Engineering a nanobody against a glutamine amidotransferase domain

The target was a glutamine amidotransferase domain-containing protein from Methanocorpusculaceae. Its binding site was formed largely by loops and helices, and mixed aromatic side chains with charged ones.

Target sequence: MTVAIFWDSKMTFHRLVEDSACPCEAVTPLLLSAPFYRGKYTGVIIPTGFGNTSYSKLLPALRACSGRIERYLEEGGRLLVFGAADASPNRYDWLPVDVEYHFAFGEHCLDVDTSSPRTSIFDGYDLTNFATDGWFETYEGKPLATAENGCPVLIECPIGKGTLLLASTHEYPSCTFLKKFSEGDAVSF

Starting nanobody: DVQLVESGGGLVQAGGSLGLSCAASGTDIRLAIMGWYRQAPGKQREMVATSETNGGTNYADSAKGRFTISRDNAKNTVYLQMNSLKPEDTAVYYCNYLPKRGMIDSDDYWGQGTQVTVSS

Modelled complex:
């Protein structure tokens, strides 16, 4: 089992995945842009801030490999994408779904669909005061967690054989979620 | 200004026990995933135990059943009780504070470490 995190450099999130679940591959924008780069992952994570140039140069690489991302999902891949942390409307245009993200850091009371195993992401957190970097206003798929304003902060989007998770949560996923997310068959990227 | 101060290290014979403490200041441990890591000479630092904000815990295979991580939120302190110590547990033990909020907004913090030496 190997999870990849796409980010400019190794960060604490990589260590959290390794400590909680499985080996974590650090995949940089330079590596994503390399024509011979190949990976095989049980899941891929795109951290908060990917769409904000104060934090990351990742977005151009995501746009350049959007076809690979769609193929990875269609063939059974799991992809978790956090909030862009930017107010521009086009930060998710590399995904094979129509989504509109509103950037607004704050705490919310969450209504969570406990029938879904994906909502283990919230295990051990206070859902009456949960930090988010925003919410989704236009989306495809099934909302799994919704703030009091009626807008989702966690969405599950089936794509082909795979699953896209969109999250505007601003708290690290639980170790239970990371273990579960890392399980299953690896898919070529 | 976050500061973590470990204490409780020392020399102990194999089979013995030690309790480590990590006192945090400048922050609140209820806001963090707390952890104990160790580094033996010439080796990479490795996780020993972690405590999630809700009290959930993880242990390295080498520590499971022998070590217990715990918290005292009122004292802003995290502990590692180490029992049935073996020579291979000899290392510098570090406390780690990982803010649960702010994946991109903040870094984690480390203490300076406390030496644990287990003699045979």
């Amino acid at each position: 089992m190997t999870v990849a995190i796409f980010w400019d450099s190794k960060m604490t999130f990589h260590r959290l995945v390794e400590d909680s679940a499985c080996p974590c591959e650090a995949v940089t924008p330079l590596l994503l842009s390399a024509p011979f780069y190949r990976g095989k992952y049980t899941g891929v994570i795109i951290p908060t801030g990917f769409g904000n140039t104060s934090y990351s140069k990742l977005l151009p690489a995501l746009r350049a490999c959007s076809g690979r991302i769609e193929r990875y999902l269609e063939e059974g891949g799991r992809l978790l994408v956090f909030g862009a942390a930017d107010a521009s409307p086009n930060r998710y245009d590399w995904l094979p779904v129509d989504v509109e993200y509103h950037f607004a850091f704050g705490e919310h009371c969450l209504d969570v669909d406990t029938s879904s195993p994906r909502t283990s992401i919230f295990d051990g957190y206070d859902l009456t005061n949960f930090a988010t970097d925003g919410w989704f206003e236009t989306y495809e798929g099934k909302p799994l967690a919704t703030a009091e304003n009626g807008c989702p902060v966690l969405i599950e989007c089936p794509i082909g054989k795979g699953t896209l998770l969109l999250a505007s949560t601003h708290e690290y996923p639980s170790c239970t979620f990371l273990k579960k997310f890392s399980e299953g068959d690896a898919v070529s990227f | 200004d976050v500061q973590l101060v470990e204490s409780g290290g020392g020399l102990v014979q194999a089979g013995g026990s030690l309790g480590l403490s990590c006192a945090a200041s400048g922050t609140d441990i209820r806001l963090a995933i707390m952890g104990w890591y160790r580094q033996a000479p010439g080796k990479q630092r490795e996780m020993v135990a972690t405590s999630e904000t809700n009290g959930g815990t993880n242990y390295a295979d080498s520590a499971k059943g022998r070590f217990t991580i715990s918290r005292d939120n009122a004292k802003n302190t995290v502990y590692l009780q180490m029992n049935s110590l073996k020579p291979e547990d000899t290392a510098v033990y570090y406390c780690n504070y990982l803010p649960k909020r702010g994946m991109i907004d903040s870094d984690d913090y480390w203490g300076q470490g406390t030496q644990v030496t287990v003699s045979s």

Residues were numbered sequentially along each chain, not by an antibody convention. All structures and outcomes came from computational prediction of the binding interface, not from measurement. Each candidate was made from, and compared with, the best design so far, called the parent.

1. Lys100 in the nanobody's CDR3 was changed to Arg. The lysine had packed against target Tyr125 and shared a backbone hydrogen bond with target Tyr172. Here the mutation raised predicted binding, and the candidate became the parent. Arginine kept both contacts and added a salt bridge to target Glu171, a plausible source of the gain in this background.

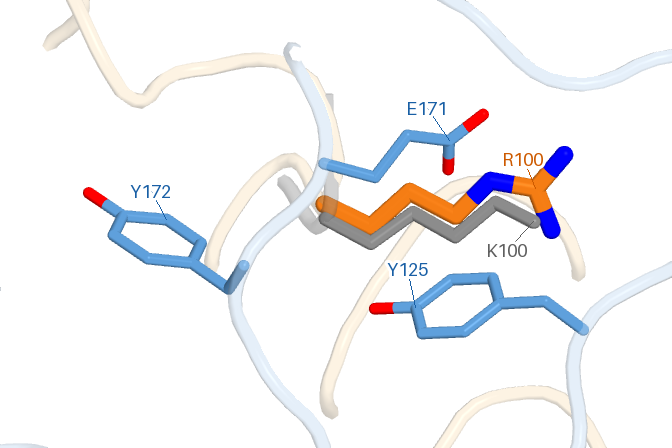
Lys100 to Arg near target Tyr125, Glu171 and Tyr172, with the old side chain gray, the new one orange and target residues blue. These views use one predicted model apiece and draw its polar contacts as dashes; the text goes by what most predictions agree on, which may be fewer bonds.

2. Ile33 in CDR1, which lay against target Leu16 and Tyr172, was changed to Pro. In the model, this variant seemed to bind far less strongly than the parent, and it was discarded. No reliable complex emerged. Proline restricts the backbone and lacks an amide hydrogen, so it may have distorted the loop's base.

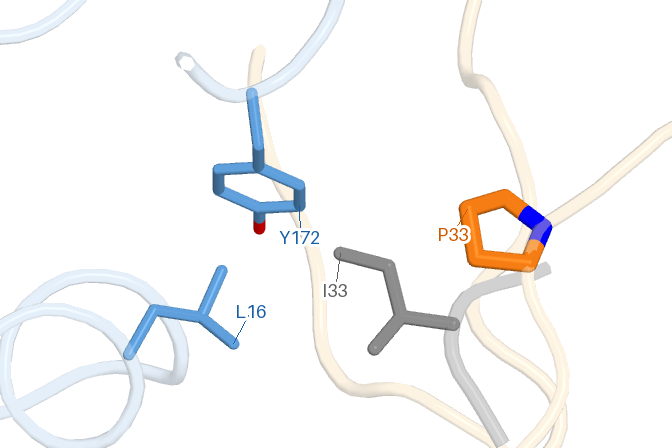
Ile33 to Pro near target Leu16 and Tyr172.

3. This candidate combined Ile33 to Arg, Asn54 to Ile in CDR2, and Ile104 to Leu in CDR3. On the target, Ile33 had touched Leu16 and Tyr172, Asn54 had hydrogen-bonded to Gly124, and Ile104 had contacted Thr48, Tyr55 and His170. Predicted affinity stayed about level, and the parent was retained. Arg33 hydrogen-bonded to target Tyr125 and Pro173, Ile54 reached target Tyr125 and Asp126, and Leu104 preserved the existing packing. Lost hydrogen bonds to target Cys175 and Arg15 may have offset these additions.

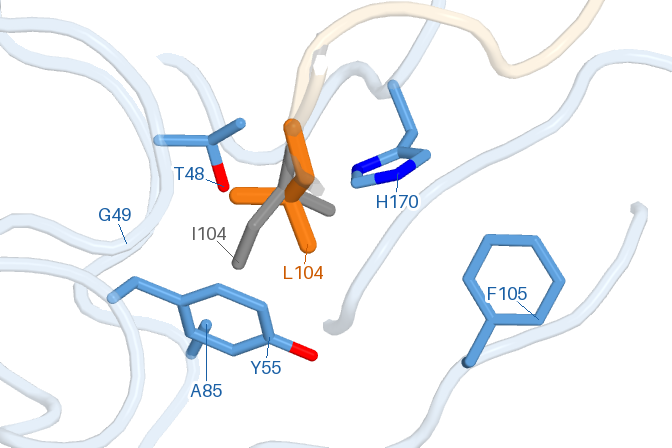
Ile104 to Leu near target Thr48, Tyr55 and His170.

4. Asp108 in CDR3, which formed a salt bridge with target Arg15, was changed to Tyr. The mutation was predicted to be highly unfavorable for binding and was dropped. Tyrosine packed against target Thr12 and Arg15, but a neutral ring probably could not replace the charge pairing. Framework Tyr37 also lost its hydrogen bond to that arginine.

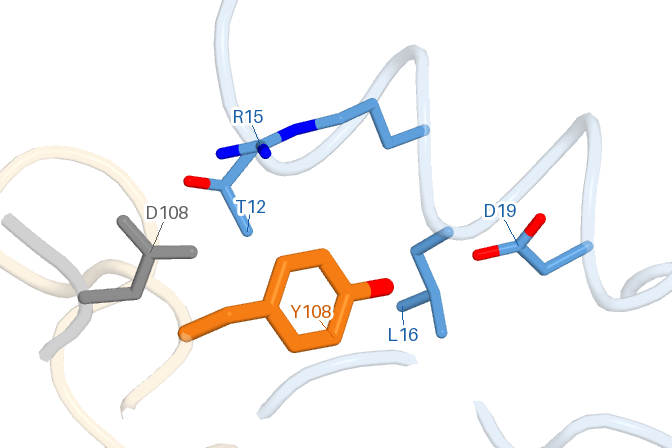
Asp108 to Tyr near target Thr12 and Arg15.

5. Asn58 to Ser in CDR2 was paired with Ile104 to Phe. Asn58 had hydrogen-bonded to the backbone of target Asp19 and touched target Cys175, while Ile104 had contacted target Thr48, Tyr55 and His170. Under this variant, the modelled interaction was disfavored, and the parent stood. Ser58 only grazed the target, and Phe104 kept just the Thr48 contact. Either a short serine or an ill-fitting ring could have been responsible.

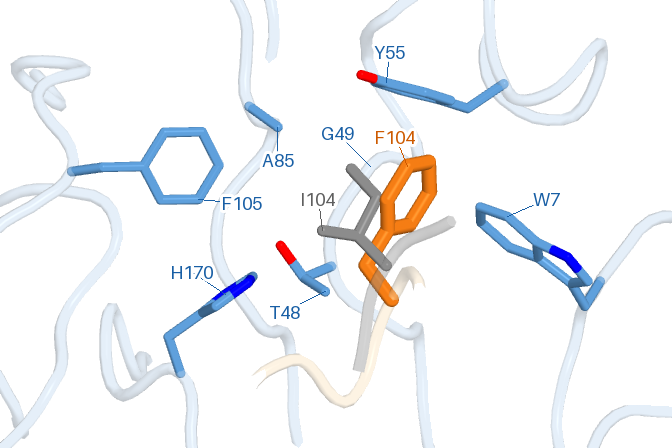
Ile104 to Phe near target Thr48, Tyr55 and His170.

6. Three CDR3 mutations came together: Arg100 to Lys, Arg101 to Met and Asp105 to Tyr. Both arginines had formed salt bridges with target Glu171, and Arg101 another with target Glu107; Asp105 had no lasting contact. Here the mutations kept predicted binding roughly steady, and none was adopted. The bridges disappeared, but Met101 packed against target Ala131, His170 and Glu171, and Tyr105 against target Tyr55 and His170. New packing may have compensated for lost charge pairs.

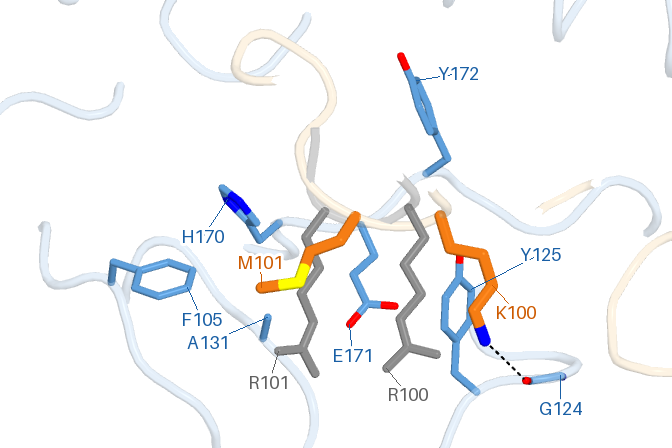
Arg101 to Met and Arg100 to Lys near target Tyr125, Ala131 and Glu171.

7. In CDR2, Glu52 was changed to Asp and Asn54 to Gly. Glu52 had touched target Ser174 and hydrogen-bonded to the backbone of target Cys175, and Asn54 had bonded to that of target Gly124. The variant appeared to bind more strongly in the model and became the parent. Asp52 kept the Cys175 bond, while Gly54 made little contact. The smaller residues perhaps let the loop settle, since nanobody Thr57 gained a backbone hydrogen bond to target Lys179 and Asn58 packed against target Asp19 and Ser20.

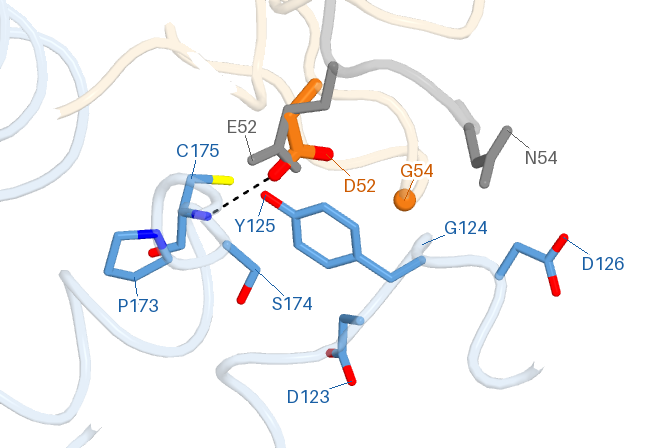
Glu52 to Asp and Asn54 to Gly near target Gly124, Ser174 and Cys175.

8. Leu98 to Arg and Arg100 to Pro were combined in CDR3. Leu98 had rested on target Thr12 and Tyr172, and Arg100 had packed against target Tyr125 and shared the backbone bond with Tyr172. Predicted affinity fell steeply, so the parent was kept. The nanobody could not be placed with confidence. A charge at a hydrophobic contact, a proline in a hydrogen-bonded backbone, or both might explain this.

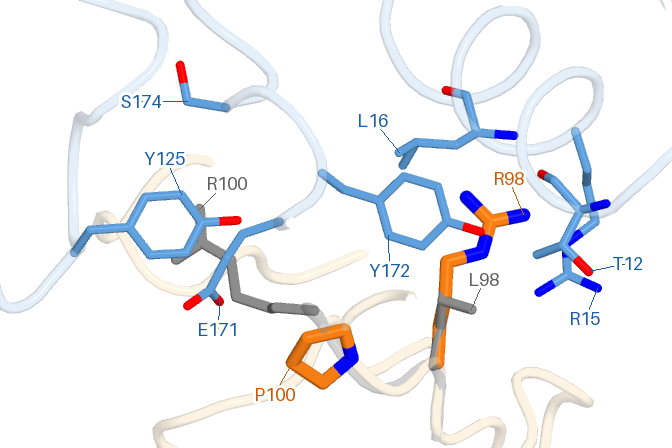
Arg100 to Pro and Leu98 to Arg, overlaid on the parent's pose, near target Thr12, Tyr125 and Tyr172.

9. Arg100 was returned to Lys. In this parent, the arginine contacted target Tyr125 and Tyr172 but no longer bridged to Glu171. The mutation was computed to be favorable for binding and was carried forward. Lysine kept the same contacts, while nanobody Gly102 traded a hydrogen bond with target Tyr172 for bonds with His170, and Met103 regained target Phe13. Together with candidate 1, this suggested that the preferred basic residue depended on the rest of the design.

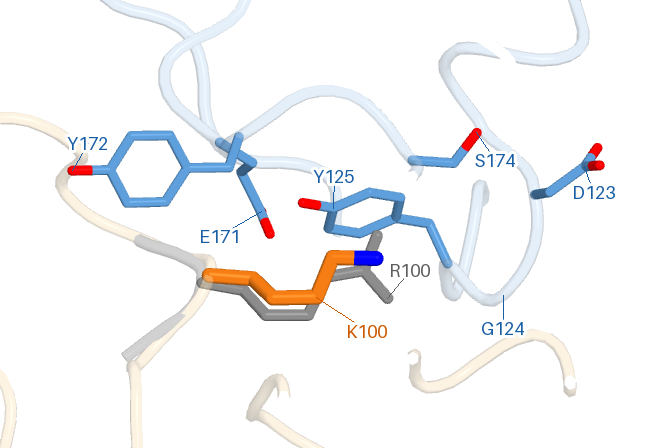
Arg100 to Lys near target Tyr125, Glu171 and Tyr172.

10. The nanobody's Asp107, a CDR3 residue with no stable target contact, was changed to Glu. Under this variant, the predicted interaction was essentially unaffected, and the parent remained. The longer acid also found no steady partner, which probably explained the indifference.

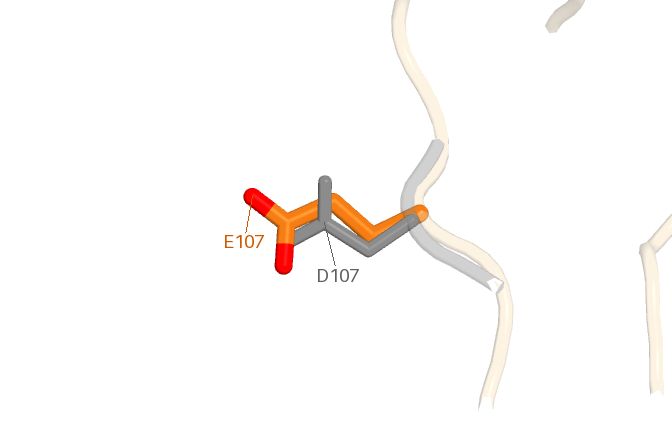
Nanobody Asp107 to Glu, with no target residue close enough to draw.

11. Gly102 in CDR3, whose backbone hydrogen-bonded to target His170, was changed to Arg. Here the mutation sharply lowered predicted binding and was rejected. One backbone bond to His170 survived, but neighboring Met103 lost its packing against target Phe13 and Thr48. The loop probably needed glycine's small size or flexibility to seat that methionine.

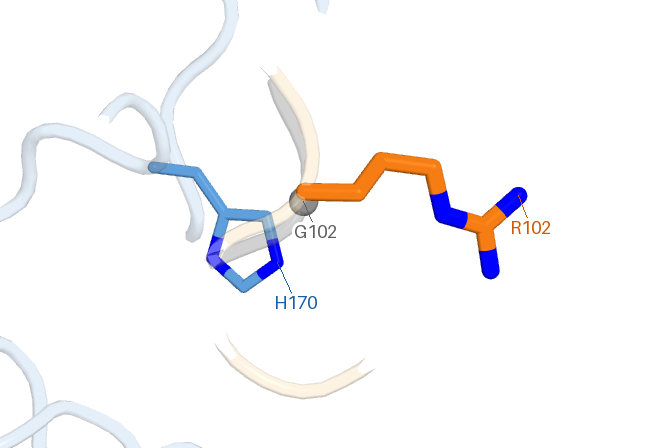
Gly102 to Arg beside target His170.

12. Leu31 to Lys in CDR1 was combined with Asp105 to Tyr and Asp107 to Glu. Only Asp105 had steadily engaged the target, hydrogen-bonding to Tyr55 and His170. The modelled variant seemed to bind more strongly than the parent and replaced it. Tyr105 packed against target Thr48, Tyr55 and His170 and hydrogen-bonded to the Thr48 backbone, while nanobody Ile104 shifted toward target Phe13. Lys31 and Glu107 of the nanobody made no lasting contacts. Tyrosine was thus the likeliest contributor, although it was never tested alone.

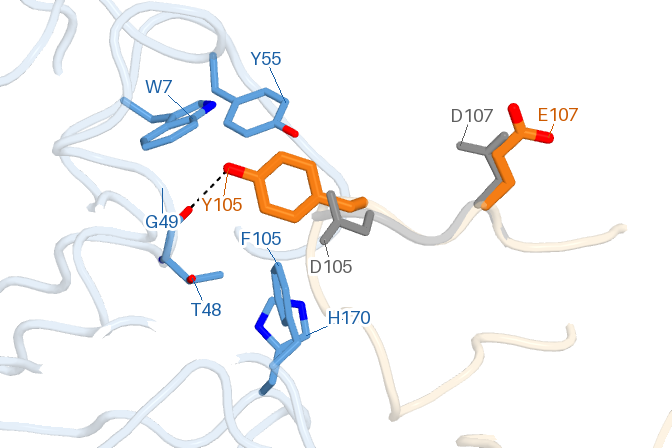
Asp105 to Tyr and Asp107 to Glu, with target Thr48, Tyr55 and His170.

13. Met103 to Pro was paired with Tyr105 to Asp. Met103 had nestled among target Phe13, Thr48, Phe82 and His170 through Tyr172, while Tyr105 had covered target Thr48, Tyr55 and His170. Computed affinity fell, and neither mutation was kept. Pro103 retained the contacts with Phe13, Phe82 and Tyr172 and hydrogen-bonded to Thr48 through its backbone, but Asp105 merely brushed target Met11. Reduced packing at either position could have caused the decline.

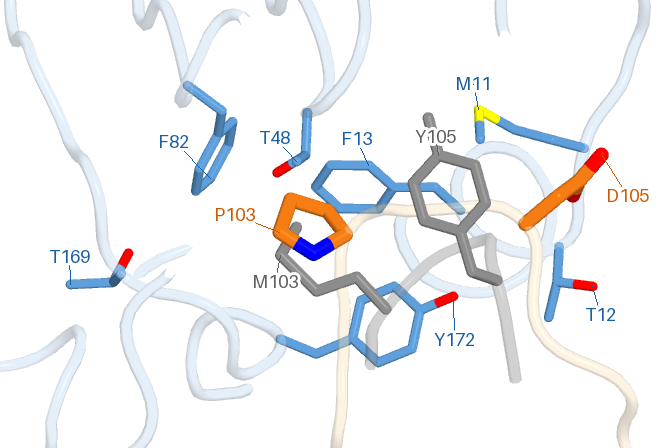
Met103 to Pro and Tyr105 to Asp near target Met11, Phe13, Phe82 and Tyr172.

14. The nanobody's Glu107, which lacked a steady target contact, was returned to Asp. The mutation was predicted to be about neutral for binding, so Glu stayed. Aspartate made no lasting contact either, suggesting that this position had contributed little in candidate 12.

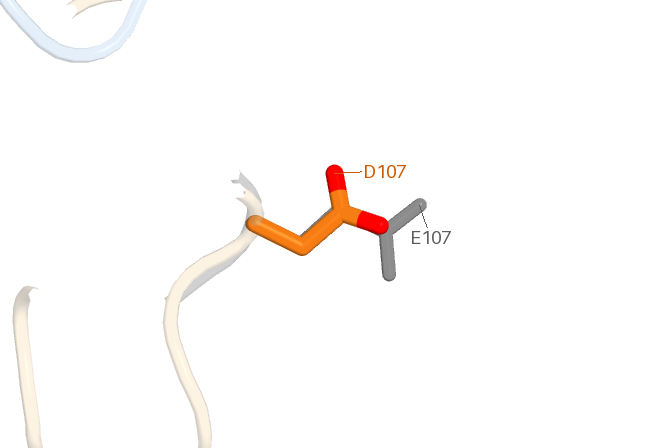
Nanobody Glu107 to Asp, with no target residue near enough to show.

15. Ile33 to Leu was combined with Leu98 to Lys. Both original residues had packed against target Leu16, and Leu98 also against target Thr12 and Tyr172. Under this variant, the predicted interaction was strongly disfavored, and the parent was retained. No dependable binding geometry was found. As in candidate 8, a charge at position 98 was suspect, but the accompanying mutation prevented a firm assignment.

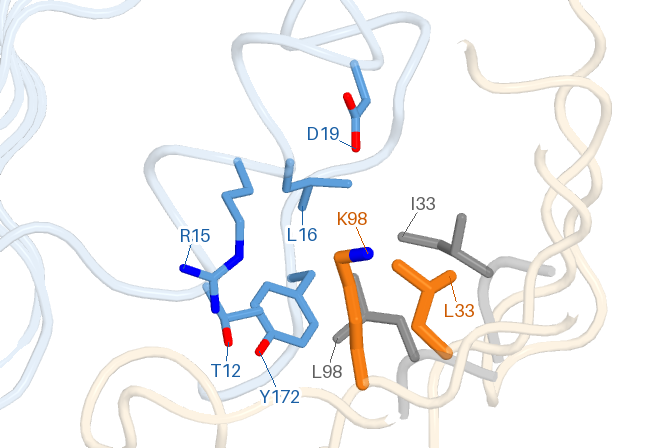
Leu98 to Lys and Ile33 to Leu near target Thr12, Leu16 and Tyr172.

Candidate 12 was the best design overall, with a confidently modelled interface and much stronger predicted binding than the starting nanobody. It carried Leu31 to Lys, Glu52 to Asp, Asn54 to Gly, Asp105 to Tyr and Asp107 to Glu.

Final nanobody: DVQLVESGGGLVQAGGSLGLSCAASGTDIRKAIMGWYRQAPGKQREMVATSDTGGGTNYADSAKGRFTISRDNAKNTVYLQMNSLKPEDTAVYYCNYLPKRGMIYSEDYWGQGTQVTVSS

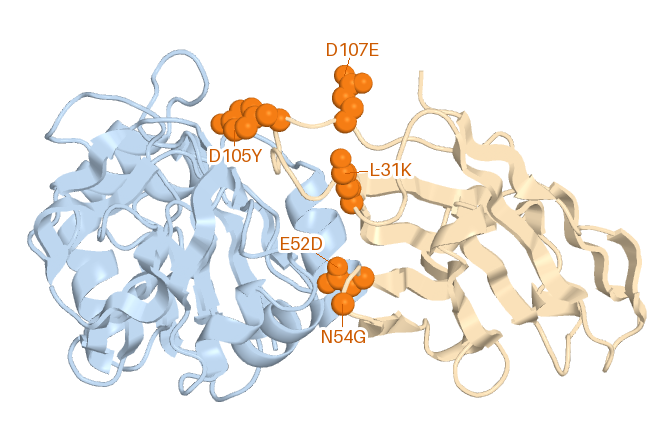
The final complex, with the target pale blue, the nanobody pale orange and side chains differing from the start as orange spheres.

The predictions favored an interface carried mainly by CDR3. Its core had hydrophobic Leu98, Met103 and Ile104 against target Leu16, Phe13 and Tyr172, supported by Ile33, with aromatic Tyr105 beside target Tyr55 and His170. Lys100 and a small Gly102 formed backbone bonds with target Tyr172 and His170. Around this core, acidic Asp108 paired with target Arg15, and basic Arg101 with target Glu107 and Glu171. In CDR2, the models favored compact Asp52 and Gly54 together, with Asp52 bonded to target Cys175 and Asn58 to target Lys179. Either acid served at nanobody position 107.

The predictions argued against proline at nanobody position 33, a bulky residue at 102 and loss of the acid at 108. Less certainly, because these mutations never came alone, they discouraged positive charge at 98, proline at 100 or 103, serine at 58 and phenylalanine at 104.